# A β-strand minibinder against a PD(D/E)XK endonuclease domain

The starting design is an 82-residue minibinder built from β-strands. It sits against a PD(D/E)XK endonuclease domain-containing protein from Pseudomonadota, of which the sequence here may be a single domain. Everything said about binding rests on computation: structures and outcomes alike are predicted, not measured.

Target sequence: MPRLDTRLEAEGAEFLVLGQLLLQKIASYKTYTNMPGYDLVATNPESHKSAMVQVKSRWRTGAAGFPIKNFDCDFVVVVLLNRGSKDGKKEVLPPKYYVFPVNVIESAPRSKNWGKVNLRDIPNYESYENQWYLVSDFLA

Starting design: DEVEQYQSLDDDDLDVFVFATKKSDGIWKVDTMAESDGKETPFSFLIPNNSSVRFEVKVASGKIYTVEIDIKNGELSISIVN

Folding the sequences together gives this model.
């Protein structure tokens, strides 16, 4: 069946990440302008710190590569939406979230021409799953 | 190498990755990569705001995808149009 509009997919992934941050009691806001390098701002009003968060998503279950060219942010959150596949052969699963400090992504292996990072090539990538505390610790 | 927007489109045997960078008032550079079965096919375009571009990709099965990249009011989208 036809895939959703990619604008809606990207927007939906950003709102999912926003929701995760808010449920972790991290005050966060979506940018409504096309800011280079990030999609969300997480804040701590007591420390007066903020964190710029870039969101990358993949719709198809099992897809894990993402290109990245802009590192002007504090975190890259990768969302595996796990929506199955067009041919119906892949399972629909809950989304997975990986919270990466940007330096982890910036130092990761990536393709020369496109800067594509394969999630599975990031050292110890599983250890970043649902690690929202990395954001709250940065804001402390 | 600033990128204004990024999106991807996942089909069963074709992935499309797009970076759209605002170059000047009303002009966008659209850098694309279509990937199927390990084969990467890059395309690059300069298009105005509120316009689109299409290109074709033939995958190993013989299927031909027509990919459309649209900039509407400064917002990127990708679709398969066949």

The binder's first strand runs past target Thr6 and Arg7. Binder Asp10, Asp11, Asp12 and Asp15 then meet a basic patch formed by target Arg58, Arg60 and Lys86. Binder Tyr6, Phe17, Phe19 and Met33 cover the surface around target Pro67 and Trp114, and binder Glu35 pairs with target Lys116.

Each variant carries one or two substitutions in the binder and is compared with the incumbent, the best design so far.

## The aromatic face and its surroundings

The predicted affinity conferred by Phe17Asp/Phe19Val trails that of the incumbent. Both rings belong to strand 2 and rest on target Pro67, with Phe17 also reaching target Arg58 and Lys116, and Phe19 reaching target Lys69 and Trp114. The variant cannot be placed reliably on the target. Two small side chains probably leave this surface poorly covered, though their separate effects are unknown.

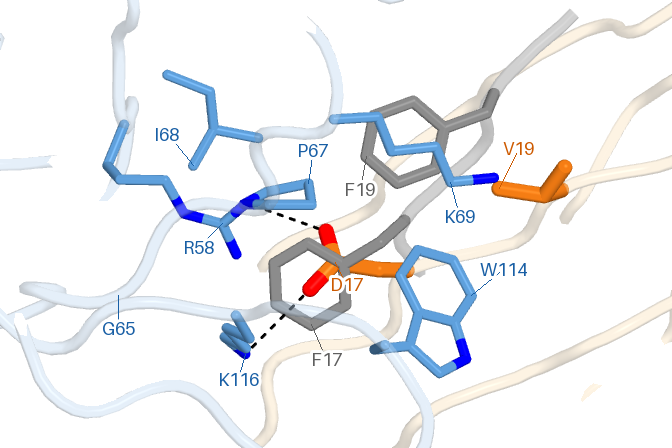
Phe17Asp/Phe19Val near target Arg58, Pro67, Lys69, Trp114 and Lys116, with old side chains gray, new ones orange and target residues blue. The close-ups each come from a single predicted structure, whose polar contacts are dashed; the text follows the consensus of the predictions, so the two can differ.

For Ser77Asn, predicted binding is steady. The serine, on strand 7, only grazes target Arg7, while the longer asparagine hydrogen-bonds to the backbone of target Thr6. That bond brings no clear benefit in this setting, and the incumbent stays.

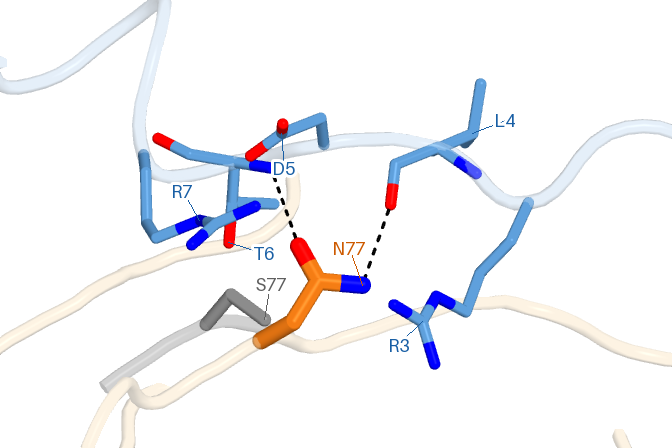
Ser77Asn beside target Asp5, Thr6 and Arg7.

With Asp31Ile applied, binding is expected to be greatly reduced. The aspartate, on strand 3, has only glancing contact with target Lys69 and Trp114, yet the variant has no dependable bound arrangement. So light a contact hardly explains the loss. One possibility is that a negative charge matters near the lysine even without a salt bridge.

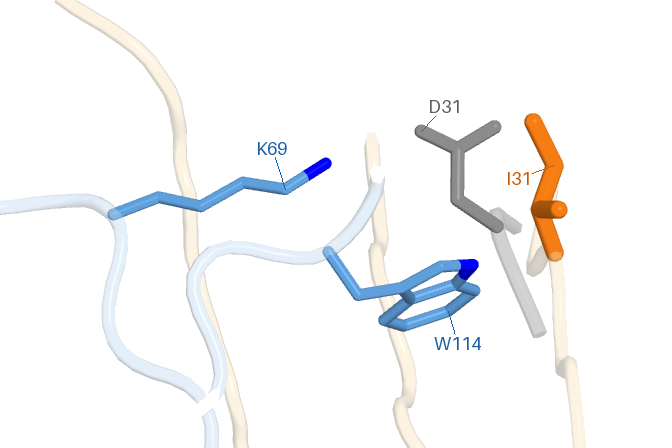
Asp31Ile laid onto the earlier design's pose, near target Lys69 and Trp114.

The binder with Gln5Glu is a comparable predicted hit to the incumbent. Neither side chain at this strand 1 position keeps in contact with the target. Binder Gln7 gains a hydrogen bond to the backbone of target Arg7, without changing the ranking.

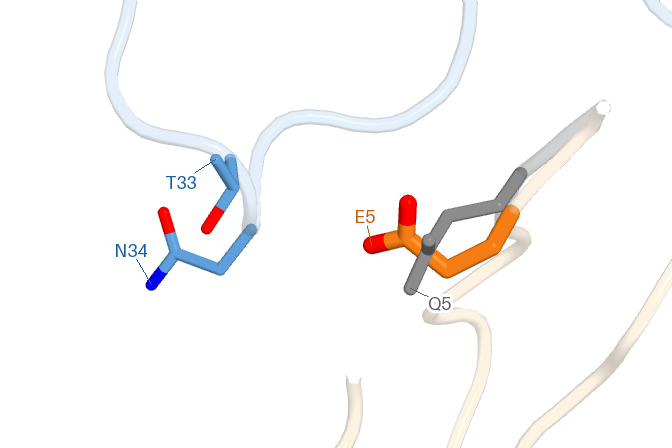
Gln5Glu with target Thr33 and Asn34.

Our calculations indicate that Lys72Arg is neutral toward complex formation. The substitution keeps the positive charge on strand 6, and neither residue has a lasting partner on the target.

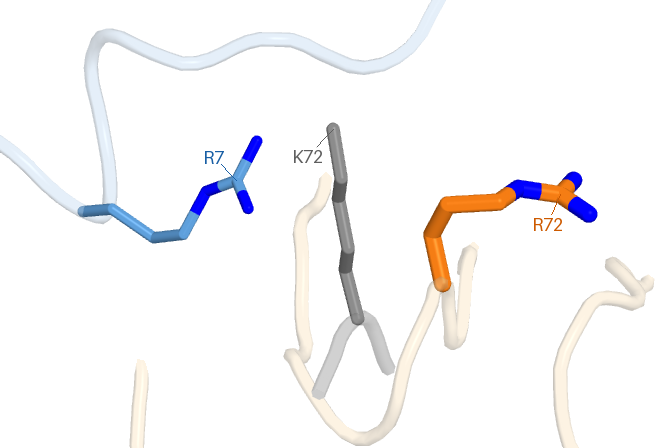
Lys72Arg with target Arg7.

## The acidic contacts and the rim

The computed affinity conferred by Asp10Phe falls below that of the incumbent. The aspartate forms a salt bridge with target Arg58, and it lies against target Trp59 and Arg60 while hydrogen-bonding to their backbone. A phenyl ring can supply neither the charge nor the hydrogen bonds, which probably explains why the model finds no convincing complex.

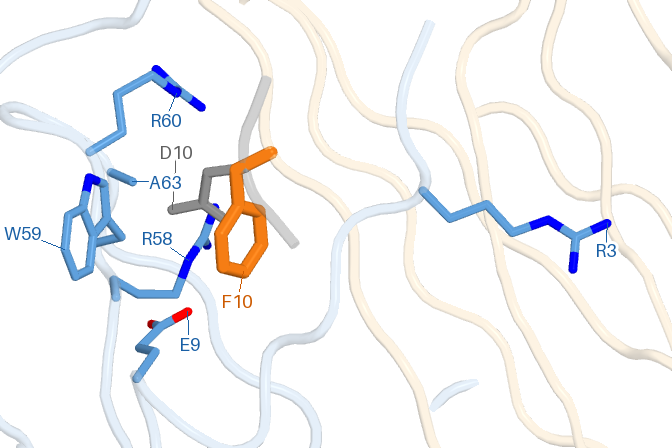
Asp10Phe among target Arg58, Trp59 and Arg60.

For Glu35Phe, predicted binding is lower. The substitution removes strand 3's salt bridge to target Lys116, and the binder's placement becomes uncertain. A ring can lie along a lysine side chain, but here it appears to be a poor replacement for a countercharge.

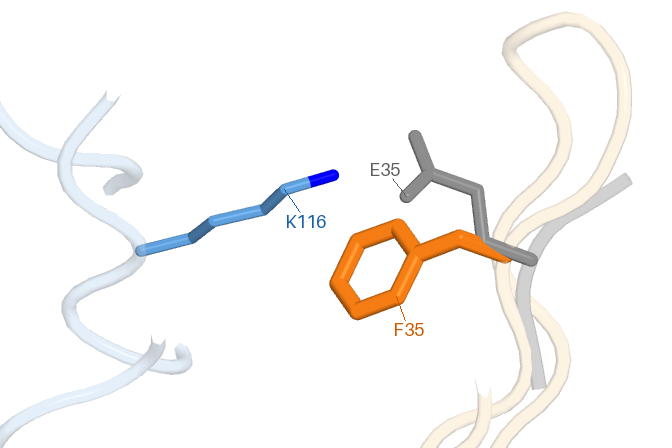
Glu35Phe beside target Lys116.

With Ser8Thr applied, modelled binding is maintained. The serine brushes target Arg3, Thr6, Glu9 and Ser57, and threonine adds only a faint contact with target Arg58. The extra methyl group seems to fit without contributing much.

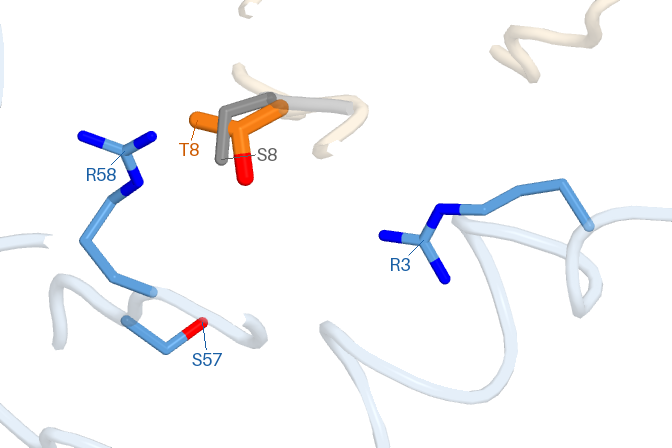
Ser8Thr near target Arg3, Ser57 and Arg58.

The binder with Glu4Tyr is predicted to be about as strong a hit as the incumbent. The glutamate, early in strand 1, skims target Asn34, whereas the tyrosine leans on target Asn70. Contact with this polar rim apparently adds little.

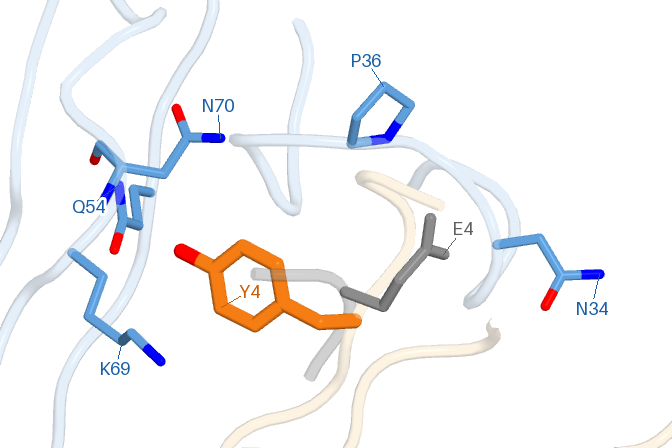
Glu4Tyr near target Asn34, Pro36 and Asn70.

Our calculations suggest that Asp70Gln neither helps nor hinders complex formation. It removes a charge from strand 6, at a position where neither residue engages the target consistently. The starting design remains the incumbent.

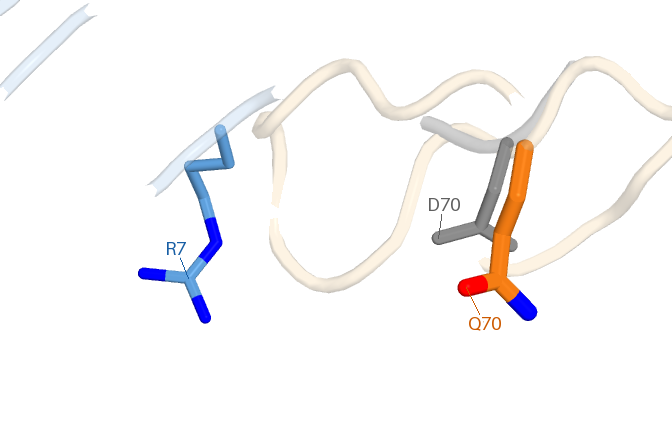
Asp70Gln with target Arg7.

## Contacts around target Pro67 and Thr6

The predicted affinity conferred by Tyr6Phe/Glu75Ile is lower than the incumbent's. Binder Tyr6 rests on target Pro67, and binder Glu75, on strand 7, just reaches target Arg7. The variant yields no trustworthy complex. It keeps the ring but loses both a hydroxyl and a negative charge near an arginine, and either loss could be responsible.

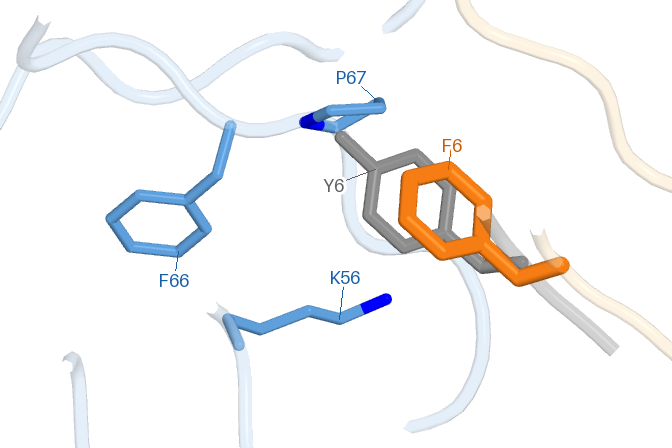
Tyr6Phe near target Lys56, Phe66 and Pro67.

For Leu9Ile/Phe17His, computed binding is lower. Binder Leu9 lies against target Arg3 and Thr6, and binder Phe17 spans target Arg58, Pro67 and Lys116. Again the model cannot settle on a bound position. Histidine is smaller and more polar than phenylalanine, so it may cover the proline less well. Both variants that replace Phe17 fare worse, but each has a second substitution that could share the blame.

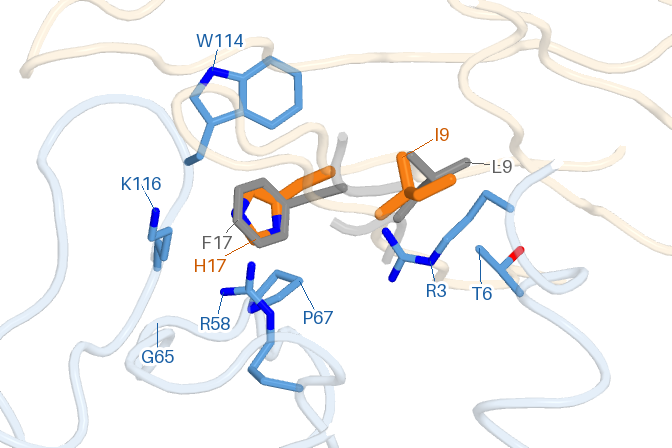
Leu9Ile/Phe17His near target Arg3, Thr6, Arg58, Pro67 and Lys116.

With Ser77Asp/Ile78His applied, binding is expected to hold level. The original residues make only slight contact, with target Arg7 and Thr6 respectively. The new histidine presses against target Thr6 and hydrogen-bonds to it, but the new aspartate sits near the like charge of target Asp5. Elsewhere, binder Asp10 gains a backbone hydrogen bond to target Arg3 and loses its packing against target Trp59, while binder Leu9 leaves target Thr6. Gains and losses plausibly cancel, and neither substitution is kept.

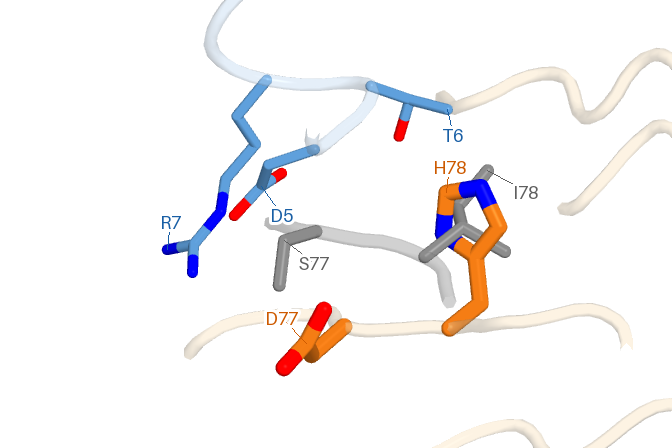
Ser77Asp/Ile78His beside target Asp5, Thr6 and Arg7.

## The target's N-terminal helix and the neighboring strands

The binder with Gln7Arg/Asp31Glu is a stronger predicted hit than the incumbent. At binder position 7, arginine gives up the glutamine's hydrogen bond to target Thr6, but keeps the packing against target Thr6 and Arg7 and extends it along the helix to Ala10. At binder position 31, glutamate's extra methylene lets it form a salt bridge with target Lys69, which the aspartate only grazed. This fits the idea, raised by Asp31Ile, that the position suits an acid. Neither substitution is tested alone, so the credit is shared, and both pass into the new incumbent.

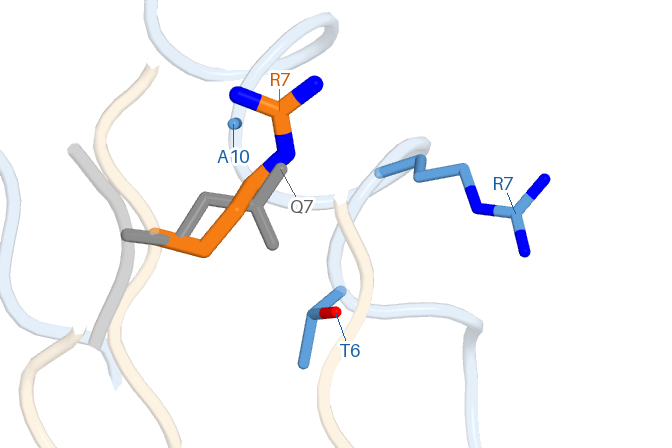
Gln7Arg against target Thr6, Arg7 and Ala10.

Our calculations indicate that Val18Ala leaves complex formation about as favorable as before. The valine, between the two phenylalanines of strand 2, has no persistent target contact, and alanine comes only marginally within reach of target Trp114. Binder Ser8 picks up a hydrogen bond to the backbone of target Ser57, but the incumbent stands.

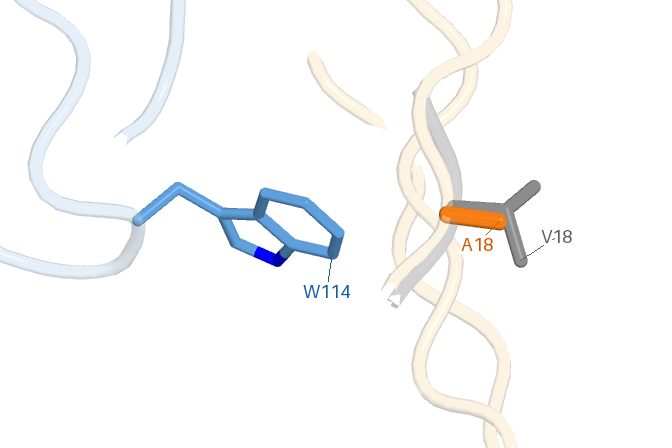
Val18Ala with target Trp114.

The predicted affinity conferred by Ser77Asn, now tried in the Gln7Arg/Asp31Glu background, exceeds that of the incumbent. Here the serine already touches and hydrogen-bonds to target Arg7. Asparagine keeps the packing and bonds to the backbone of both target Thr6 and Arg7, as well as to the Thr6 side chain. Its amide can both donate and accept hydrogen bonds, which suits this polar stretch of helix. The same substitution was neutral earlier, so the intervening changes may have positioned strand 7 to make better use of it. Asn77 is carried forward.

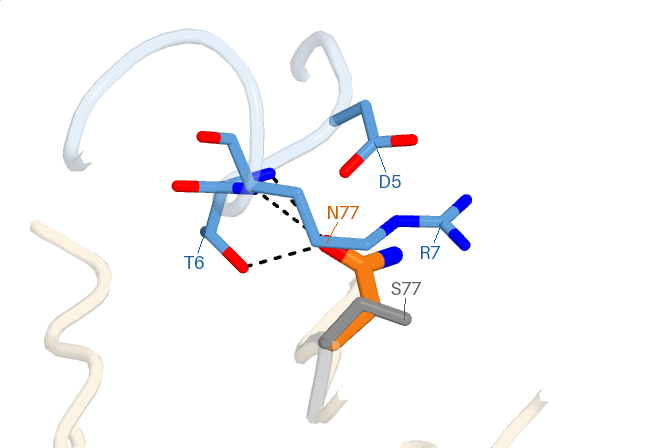
Ser77Asn in the Gln7Arg/Asp31Glu background, beside target Asp5, Thr6 and Arg7.

For Asn77Leu/Ile78Arg, modelled binding is lower. Leucine still lies against target Arg7 but cannot make the asparagine's hydrogen bonds. At binder position 78, the backbone hydrogen bond to target Thr6 disappears, and arginine merely brushes target Asp5 and Thr6. Binder Asp10 gains a backbone bond to target Arg3, apparently too little to compensate. The loss cannot be divided between the two substitutions.

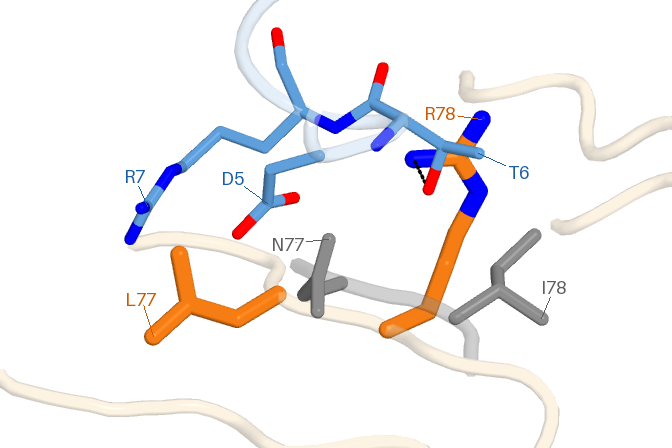
Asn77Leu/Ile78Arg beside target Asp5, Thr6 and Arg7.

With Ser8Asn applied, binding is predicted to be enhanced. In place of the serine's scattered light contacts, asparagine makes a hydrogen bond to the backbone of target Ser57. It reaches farther than serine or threonine and may make that bond more comfortably. The bond alone is an incomplete explanation, since serine formed one in the Val18Ala variant without an overall gain. Asn8 joins the incumbent.

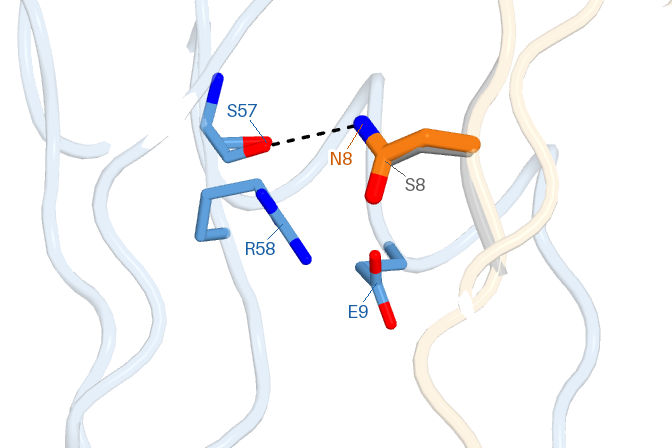
Ser8Asn near target Glu9, Ser57 and Arg58.

The binder with Ile78Arg is a far weaker predicted hit than the incumbent. Arginine lies against target Thr6 but brings its positive charge close to target Arg3, and the position's backbone hydrogen bond to Thr6 is lost. Binder Asn77 also loses its bonds to the target's Thr6 side chain and Arg7 backbone, and binder Arg7 loses contact with target Ala10. The long, charged side chain seems to unsettle the whole contact with the helix, so it may also account for the loss in Asn77Leu/Ile78Arg. Ile78 is retained.

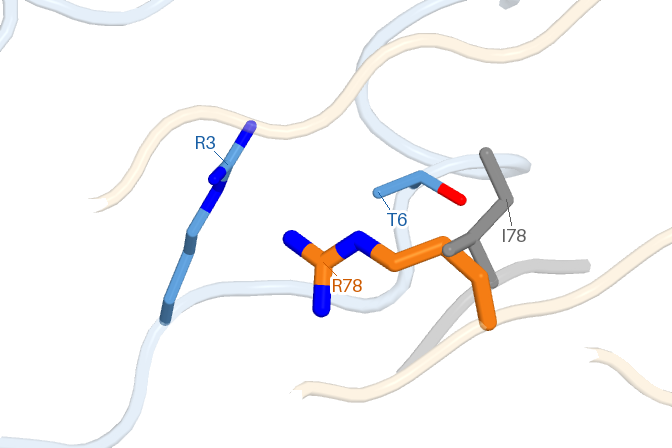
Ile78Arg near target Arg3 and Thr6.

## The interface as a whole

The best design carries Gln7Arg/Ser8Asn/Asp31Glu/Ser77Asn. It is predicted to bind far better than the starting design, and its interface is modelled with confidence.

Final design: DEVEQYRNLDDDDLDVFVFATKKSDGIWKVETMAESDGKETPFSFLIPNNSSVRFEVKVASGKIYTVEIDIKNGELNISIVN

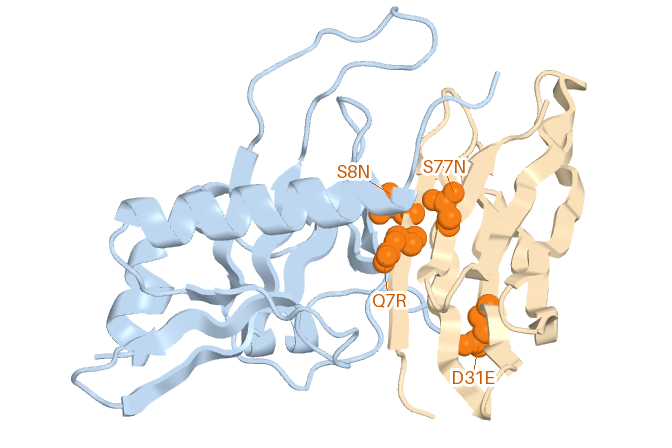
The whole final complex, with the target pale blue, the binder pale orange and the side chains that differ from the start as orange spheres.

The predictions favor a binder that meets this target's basic residues with acids: Asp10 at target Arg58 and the Trp59–Arg60 backbone, Glu31 at target Lys69, and Glu35 at target Lys116. Hydrophobic replacements fare worse at all three positions. Binder Asp11, Asp12 and Asp15 extend the contact around target Arg58, Arg60 and Lys86, though none is varied.

Over target Pro67 and Trp114, the predictions favor keeping the rings of binder Tyr6, Phe17 and Phe19, on evidence that comes only from paired substitutions. They also favor asparagine at binder positions 8 and 77, where it reaches target backbone, and a long side chain at position 7 lying along the helix, with the gains at 7 and 77 seen only alongside Glu31.

Binder positions 4, 5, 18, 70 and 72 tolerate the substitutions tried but offer no predicted gain. The changes to avoid are stripping charge from the acidic contacts, shrinking the aromatic face, and placing arginine at position 78, where the predictions favor keeping isoleucine and its backbone hydrogen bond to target Thr6.